# Nanobody variants against a ribonuclease P protein component

Target, the ribonuclease P protein component from Actinomycetota (possibly one domain of it): MLTASNRLRSSAEFTATTRNGFRVAKTHLVAHFHLPSGASGPAKVGFTVSSAVGGSVVRHRVTRQLRAGCQGLVADLPAGSRLVVRALPAAAQASTSDLQDELRAVVCAVIAKSTAQ

Starting nanobody (VHH): EVQLLESGGGEVQPGGSLRLSCAASGFTISSYAMSWYRQAPGKQREWVSVIFLSGFTDYAESVKGRFTISRDNAKNTLYLQMSSLRAEDTAVYYCVREPGSNGDDPTAGKIYWGQGTLVTVKP

Predicted complex (target, then binder):
């Protein structure tokens, strides 16, 4: 389970991360990654699963799958960083392993982009 | 003080193999994501491979199936086993400690690069 210290909480944080972040698009999700200047503390992850994905049951399932998938990855994100993961409509049809594979690829891409610069 | 020291580079024929090593000191290697990057002459630095804290690994598409990243936690050492080498693999290879979230380490957010080891695949 993703702990409270690793959760993006406020709409301002979601907006800032989406506006300022490096974007990675996959088949079932889009991610935005931002490491604000001078930021510290644990990495934070937030999820957006809108009605475009489906009804309430589907949205809760997809949210749970994404949270579980990030649990083992959050320690690999840089301190102070922010990640927003938005489910695409295709996520309604995705397996848990499809979502997990894409989350791993996102983390790899944001690390490589940050470090190569 | 964090230090990364690469070794194992050299000249090799196409189709050959090399094993790169990176001795780490000043930190525990399994507490950070560790990567290999490379820079070919006249090209930008590119990511090659990563091993995450969990031990999960990933590779650039150009090296998948030919390169294997690993670590030996007892020796505090990162490896890159390179096989089926091609001319386009010629580059300086760098060992990198990726920034992490280890709250007990004041250097956790910093990126550390080794000095590099040259791999030349002869035409």
């Amino acid at each position: 389970m993703l702990t409270a210290s690793n959760r993006l909480r406020s709409s301002a944080e979601f907006t800032a991360t989406t506006r300022n972040g490096f974007r990675v698009a996959k088949t079932h999700l889009v991610a935005h990654f931002h490491l604000p200047s001078g930021a510290s503390g644990p990495a934070k992850v937030g999820f957006t699963v809108s009605s475009a994905v489906g009804g309430s049951v589907v949205r809760h399932r997809v949210t749970r799958q994404l949270r579980a998938g990030c649990q083992g990855l959050v320690a690999d994100l840089p301190a102070g960083s922010r990640l927003v993961v938005r489910a695409l409509p295709a996520a309604a049809q995705a397996s848990t392993s499809d979502l997990q594979d894409e989350l791993r690829a996102v983390v790899c891409a944001v690390i490589a982009k940050s470090t190569a610069q | 003080e964090v230090q990364l020291l690469e070794s194992g580079g050299g000249e090799v024929q196409p189709g050959g193999s090399l094993r790169l090593s990176c001795a780490a000191s000043g930190f525990t290697i399994s507490s950070y994501a560790m990567s290999w990057y490379r820079q070919a002459p006249g090209k930008q630095r590119e990511w090659v491979s990563v091993i995450f804290l969990s031990g999960f690994t990933d590779y650039a598409e150009s090296v998948k199936g030919r390169f294997t990243i690993s670590r030996d936690n007892a020796k505090n050492t990162l490896y890159l086993q390179m096989s089926s080498l091609r001319a386009e693999d010629t580059a300086v290879y760098y060992c990198v400690r990726e920034p992490g979230s280890n709250g007990d380490d004041p250097t956790a957010g910093k990126i550390y690069w080794g000095q590099g080891t040259l791999v030349t695949v002869k035409p």

Residues are numbered sequentially along each chain, without an antibody numbering scheme. All structures and binding effects described here were predicted by computation, and none was measured.

The site on the target comprised a helix face from Arg104 to Ala116, the end of another helix at Ala75 and Asp76, and the following loop from Leu77 to Ala79. The binder's CDR2 lay across both helices, its framework met the one bearing Cys108 and Thr115, and its CDR3 reached from that helix to the loop. Each design was made by editing the running best, initially the starting nanobody, and was compared with it.

## 1. Glutamate 98 to aspartate

Changing glutamate 98 to aspartate in CDR3 caused a large predicted loss. Glu98 had rested against target Ile111 and Thr115 and hydrogen-bonded to the latter, whereas the variant could not be placed reliably on the target. Aspartate keeps the charge but is one methylene shorter, so it may have been unable to reach the threonine.

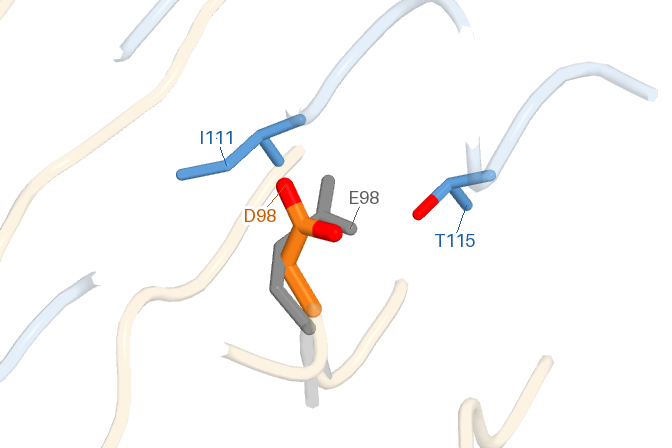
Glutamate 98 to aspartate, laid onto the earlier design's pose, with the old side chain in gray, the new one in orange, and target Ile111 and Thr115 in blue. Here and below, any dashes link polar atoms that lie close in one sampled model; the description keeps to bonds found in a majority of the models.

## 2. Serine 101 to tryptophan

The edit of serine 101 to tryptophan, in CDR3, came out behind in the prediction. Serine had formed a hydrogen bond to the backbone of target Leu77, while tryptophan lay against target Gly41, Pro42 and Ala79. The added surface apparently did not make up for a small hydroxyl group that could pair with the main chain.

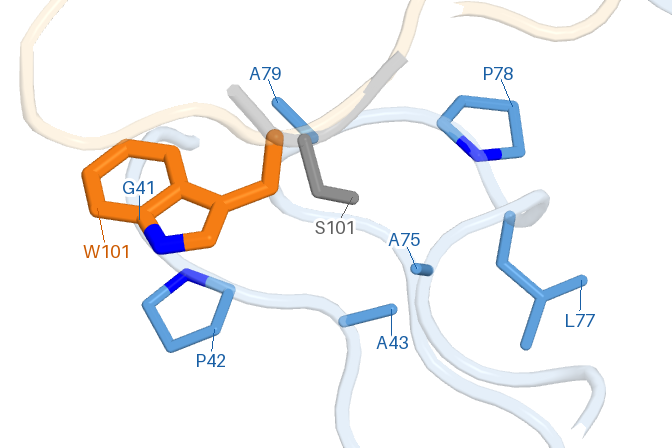
Serine 101 to tryptophan, with target Gly41 to Ala43, Ala75 and Leu77 to Ala79.

## 3. Glutamate 98 to alanine and isoleucine 111 to arginine

With two CDR3 edits, glutamate 98 to alanine and isoleucine 111 to arginine, the modelled interaction got weaker. Ala98 only grazed target Ile111 and could not form the glutamate's bond to Thr115. Binder Arg111 left target Thr115 to lie against Ser114, hydrogen-bonding to the target backbone at Ile111 and Ser114. Framework Tyr37 and Trp113 also lost touch with the threonine. This general withdrawal from Thr115 may explain the loss, although the two edits' effects could not be separated.

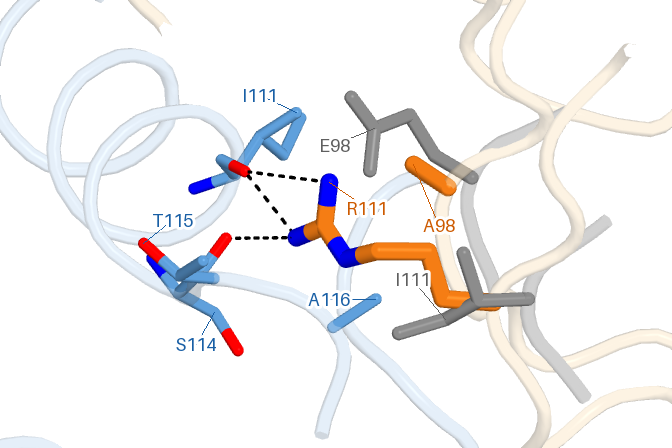
Glutamate 98 to alanine and isoleucine 111 to arginine, with target Ile111, Ser114, Thr115 and Ala116.

## 4. Proline 99 to arginine

Changing proline 99 to arginine in CDR3 gave a predicted gain. Proline had touched only target Pro78. Arginine kept that contact, extended to target Leu35 and hydrogen-bonded to Ser114, suggesting that its long aliphatic stem and polar tip were both useful here. Elsewhere, binder Phe52 picked up target Leu73, and binder Ser101 lost its bond to target Leu77. This design became the running best.

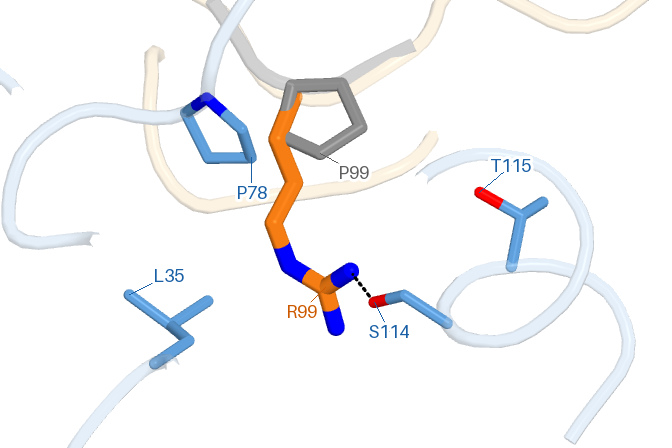
Proline 99 to arginine, with target Leu35, Pro78, Ser114 and Thr115.

## 5. Phenylalanine 52 to asparagine

After the CDR2 edit of phenylalanine 52 to asparagine, the nanobody was far less likely to bind, by the model. The ring had bridged both target helices through Leu73, Asp76, Val107 and Cys108. Asparagine retained only Asp76, to which it hydrogen-bonded, while binder Phe56 gained contact with target Cys108. A polar bond was probably poor compensation for leaving a largely hydrophobic patch.

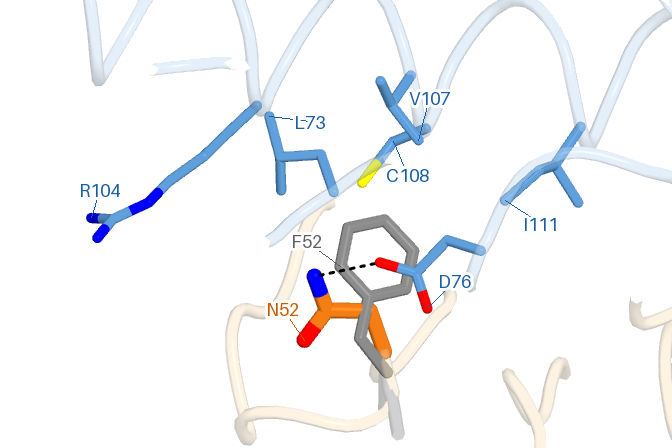
Phenylalanine 52 to asparagine, with target Leu73, Asp76, Val107 and Cys108 among the residues drawn.

## 6. Arginine 99 to isoleucine

The CDR3 edit of arginine 99 to isoleucine made the modelled interaction much weaker. Isoleucine still met target Pro78 but lacked the contact with Leu35 and the hydrogen bond to Ser114. Binder Phe52 also exchanged target Leu73 for target Ile111. Like the original proline, this shorter nonpolar residue seemed unable to span the gap from loop to helix.

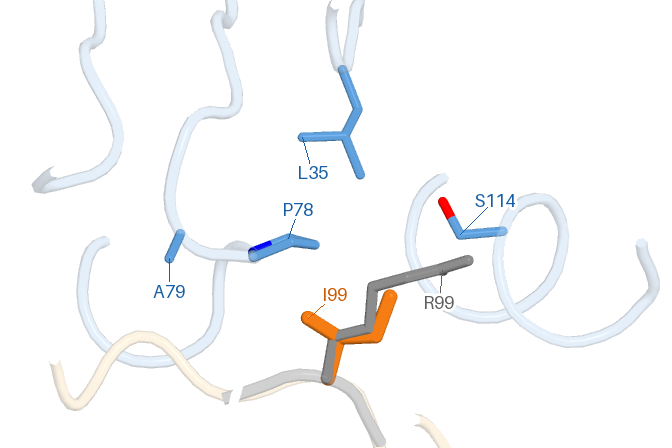
Arginine 99 to isoleucine, with target Leu35, Pro78, Ala79 and Ser114.

## 7. Serine 101 to lysine

Changing serine 101 to lysine in CDR3 put the design far behind in the prediction. In the running best, serine sat against target Ala75 and hydrogen-bonded to its backbone, whereas lysine merely brushed Ala75 and Ala79. Binder Asn102 gained target Gly41, and binder Phe52 again traded target Leu73 for Ile111. As with tryptophan, a larger side chain appeared unable to reproduce serine's close fit to the main chain.

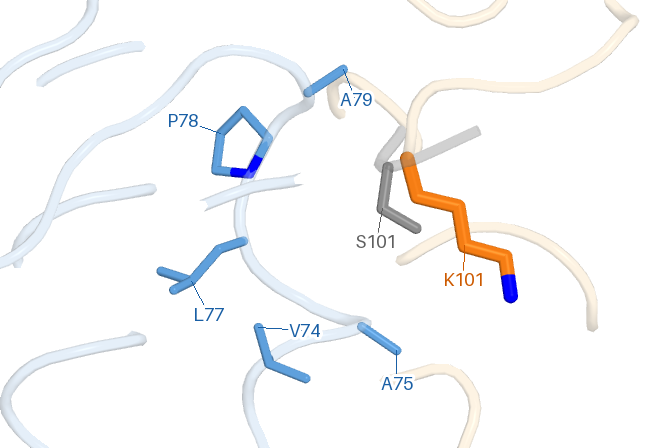
Serine 101 to lysine, with target Val74, Ala75 and Leu77 to Ala79.

## 8. Leucine 53 to tyrosine

In CDR2, leucine 53 to tyrosine produced a predicted loss. Both residues lay against target Ala75 and used their own backbone to hydrogen-bond to target Asp76. The larger aromatic side chain found no new partner, and the unchanged contacts did not explain the loss.

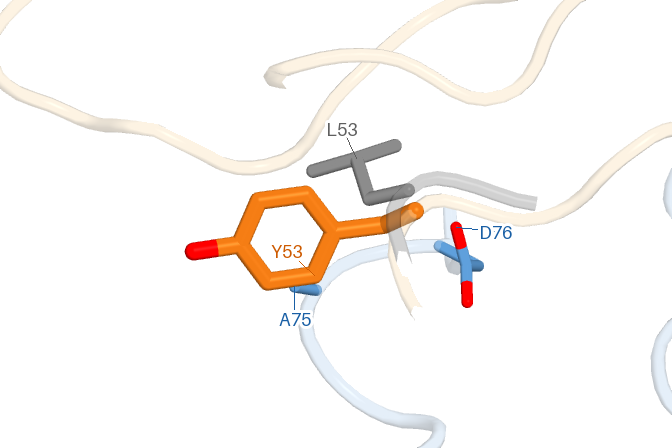
Leucine 53 to tyrosine, with target Ala75 and Asp76.

## 9. Phenylalanine 52 to aspartate

Changing phenylalanine 52 to aspartate in CDR2 left the design much less likely to bind, by the model. Phenylalanine had covered target Leu73, Asp76, Val107 and Cys108, but the variant's placement was too uncertain for contacts to be assigned. A carboxylate would plausibly be costly to bury on this patch and could also be repelled by target Asp76.

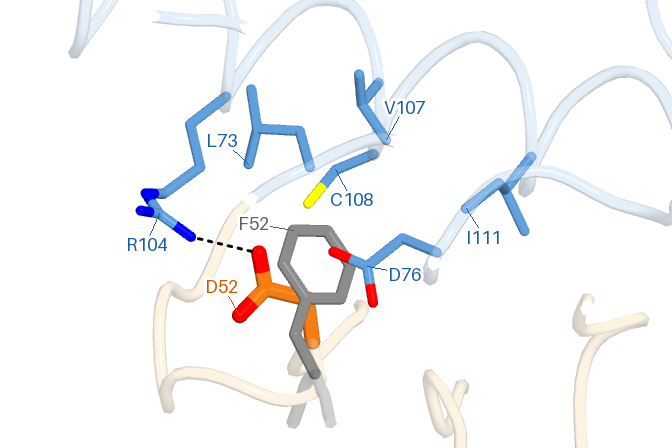
Phenylalanine 52 to aspartate, with target Leu73, Asp76, Arg104, Val107, Cys108 and Ile111.

## 10. Alanine 33 to proline and glycine 103 to proline

The design combining alanine 33 to proline in CDR1 with glycine 103 to proline in CDR3 came out ahead in the prediction. Pro33 settled against target Asp76, which alanine had scarcely reached. Pro103 met target Gly41 and Pro42, where glycine had made no lasting contact. Proline adds nonpolar surface and restricts the backbone, and either property may have helped, but neither edit was tested alone. Both joined Arg99 in the running best.

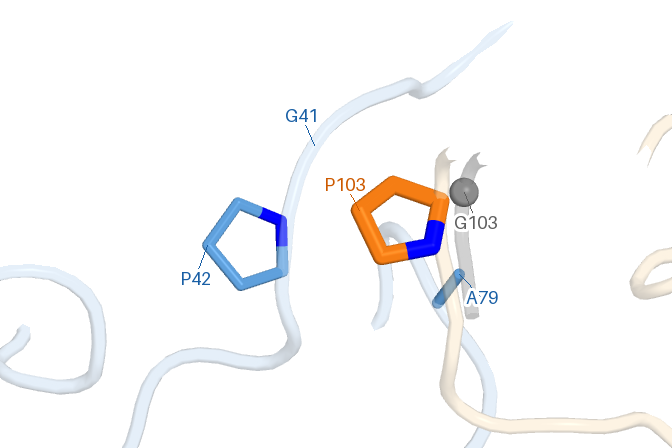
Glycine 103 to proline, with target Gly41, Pro42 and Ala79.

## 11. Glycine 100 to asparagine

The CDR3 edit of glycine 100 to asparagine weakened the modelled interaction. The main-chain hydrogen bond to target Ala79 survived, but neighbouring contacts changed. Binder Ser101 gained bonds to the target backbone at Val74 and Leu77 while no longer resting on Ala75, and binder Pro103 left target Gly41 and Pro42. Making room for a side chain may have pushed the loop into a less suitable shape.

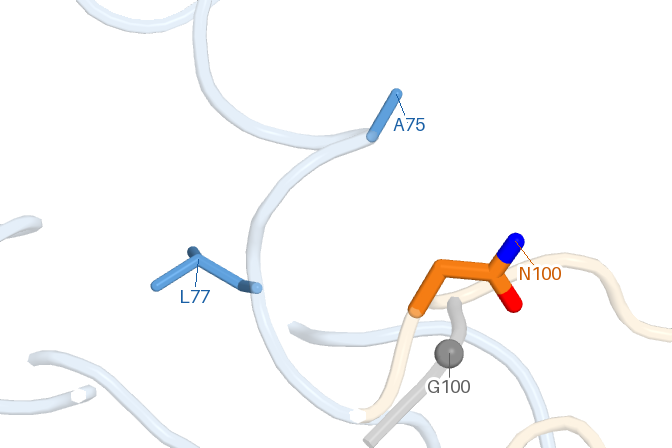
Glycine 100 to asparagine, with target Ala75 and Leu77.

## 12. Phenylalanine 52 to leucine

Changing phenylalanine 52 to leucine in CDR2 made the nanobody more likely to bind, by the model. Leucine preserved the ring's contacts with target Asp76, Val107 and Cys108. Around it, binder Pro33 reached target Ile111, binder Leu53 settled on target Asp76, and framework Tyr37 hydrogen-bonded to the backbone of target Ala112, although framework Trp47 lost target Cys108. Unlike asparagine and aspartate, leucine kept the position hydrophobic, and being smaller than phenylalanine it may have let its neighbours fit more closely. The edit was carried into the running best.

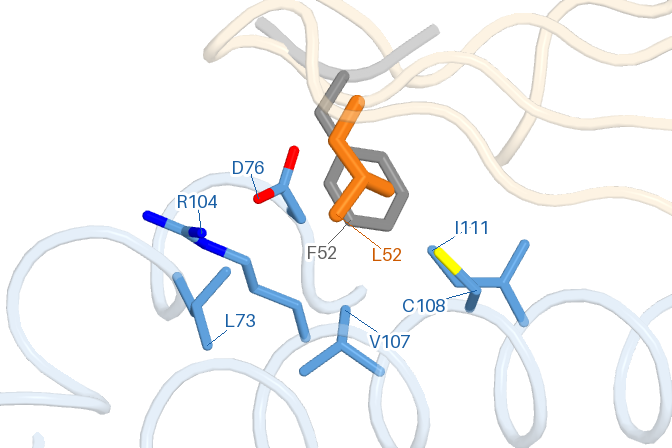
Phenylalanine 52 to leucine, with target Asp76, Val107, Cys108 and Ile111 among the residues drawn.

## 13. Serine 101 to tryptophan and asparagine 102 to tryptophan

Together, the CDR3 edits serine 101 to tryptophan and asparagine 102 to tryptophan gave a predicted loss. Trp101 touched target Gly41, Pro42, Ala75 and Ala79 but lacked serine's bond to the Ala75 backbone. Trp102 found no stable partner, where asparagine had lightly touched target Ala79. Binder Pro103 lost target Gly41 and Pro42, so Trp101 may simply have displaced it. The result agreed with design 2 and left the effect of Trp102 unresolved.

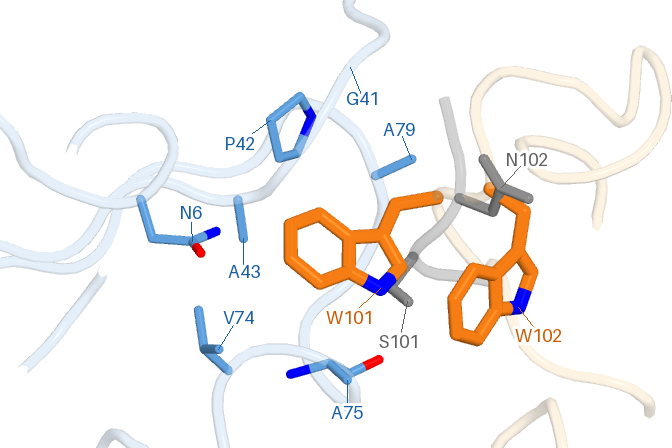
Serine 101 to tryptophan and asparagine 102 to tryptophan, with target residues including Gly41, Pro42, Ala75 and Ala79.

## 14. Asparagine 102 to aspartate

Changing asparagine 102 to aspartate in CDR3 left the prediction essentially unchanged. Either residue only skimmed target Ala79, suggesting that the position lay too near the edge of the interface for the added charge to matter. The running best kept Asn102.

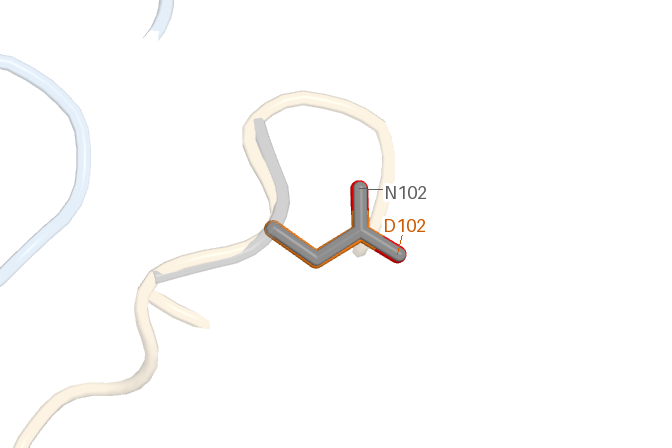
Asparagine 102 to aspartate, with no target residue near enough to be drawn.

## 15. Glutamate 98 to leucine

With the CDR3 edit of glutamate 98 to leucine, the design came out behind in the prediction. Leucine stayed against target Ile111 but neither touched nor bonded to Thr115. Framework Tyr37 gained a hydrogen bond to that threonine, while framework Trp113 lost contact with it and binder Pro33 left target Asp76. Taken with the aspartate and alanine variants, this suggested that position 98 needed both reach and a hydrogen-bond acceptor.

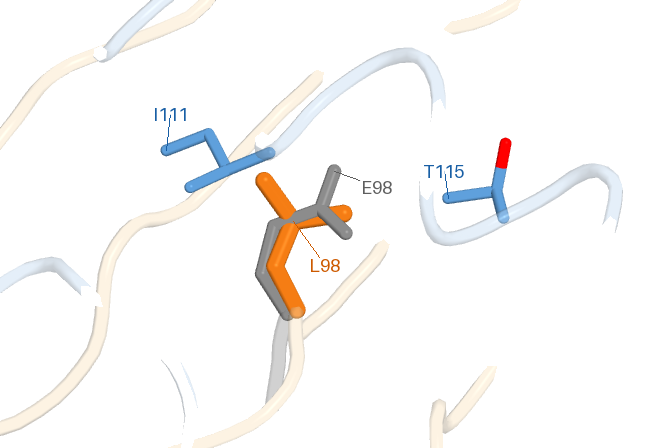
Glutamate 98 to leucine, with target Ile111 and Thr115.

## 16. Glycine 100 to alanine

The CDR3 edit of glycine 100 to alanine made binding less likely, by the model. The main-chain bond to target Ala79 gave way to glancing contacts with Ala75 and Leu77 to Ala79. Binder Arg99 gained a bond to the backbone of target Ser114, binder Ser101 rearranged its bonding to involve the target backbone at Ala43 as well as Ala75, and binder Pro103 left target Gly41 and Pro42. Even a methyl group seemed enough to disturb the loop.

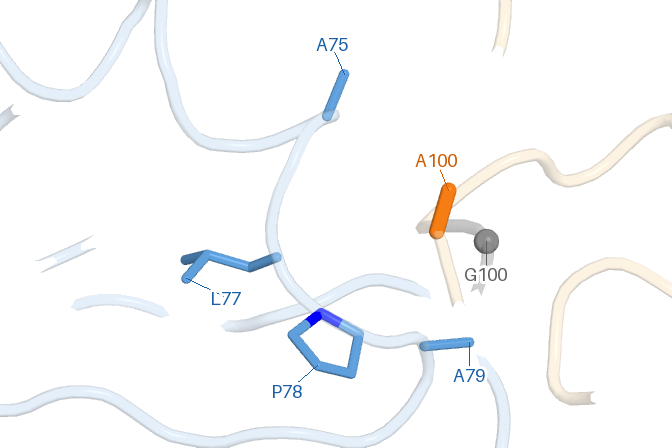
Glycine 100 to alanine, with target Ala75, Leu77, Pro78 and Ala79.

## 17. Glycine 100 to lysine

Changing glycine 100 to lysine in CDR3 resulted in a weaker modelled interaction. Lysine lost the main-chain bond to target Ala79 and made only faint contact with Ala75 and Leu77 to Ala79. Binder Arg99 and Ser101 gained bonds to the target backbone at Ser114 and Leu77, respectively, but gave up target Leu35 and Ala75. Every replacement tried at position 100 fell behind, perhaps because the loop depended on glycine's small size or backbone freedom.

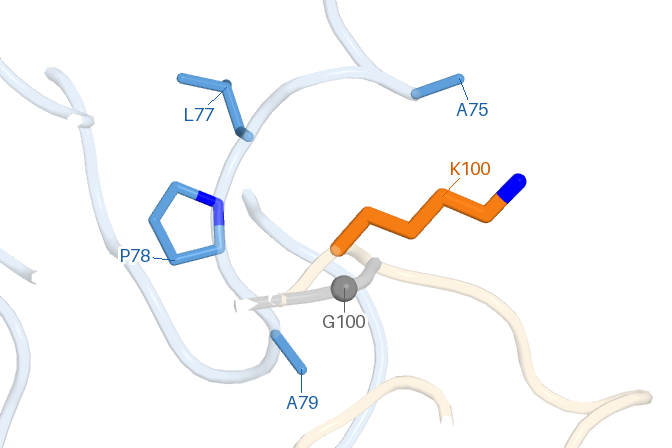
Glycine 100 to lysine, with target Ala75, Leu77, Pro78 and Ala79.

## Final design and preferences of the target

Design 12 was the best overall and came out far ahead of the starting nanobody in the prediction. It carried alanine 33 to proline, phenylalanine 52 to leucine, proline 99 to arginine and glycine 103 to proline.

Final sequence: EVQLLESGGGEVQPGGSLRLSCAASGFTISSYPMSWYRQAPGKQREWVSVILLSGFTDYAESVKGRFTISRDNAKNTLYLQMSSLRAEDTAVYYCVRERGSNPDDPTAGKIYWGQGTLVTVKP

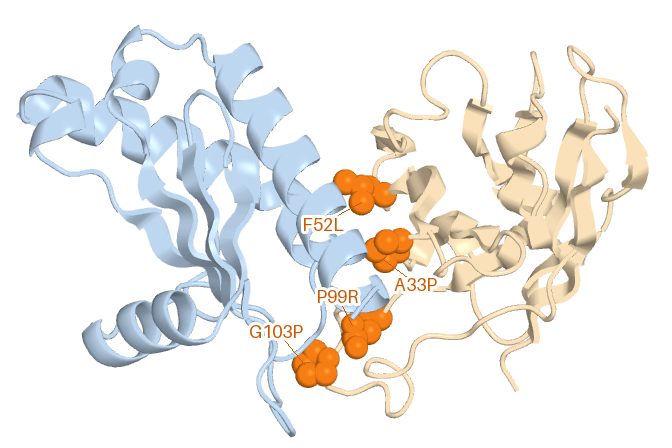
The whole final complex, with the target in pale blue, the binder in pale orange and the side chains that differ from the start as orange spheres.

On the target's helices, the predictions favored a hydrophobic residue at binder position 52, over target Asp76, Val107 and Cys108, with leucine ahead of phenylalanine. Leucine was also preferred to tyrosine at position 53. Binder Glu98 supplied a hydrogen bond to target Thr115, around which binder Tyr37, Ile111 and Trp113 gathered. Binder Trp47, Val50, Phe56 and Asp58 lined the same helix but were not varied.

Along the target's loops, the predictions favored a long hydrogen-bond donor at binder position 99, where arginine linked target Leu35 and Pro78 to Ser114, followed by glycine at 100 and serine at 101 to pair with the target backbone. Prolines at binder positions 33 and 103 were favored as a pair, and position 102 accepted asparagine or aspartate.

The predictions argued against small polar or acidic residues at binder position 52, shorter or nonpolar residues at 98 and 99, a side chain at 100, and long or bulky residues at 101.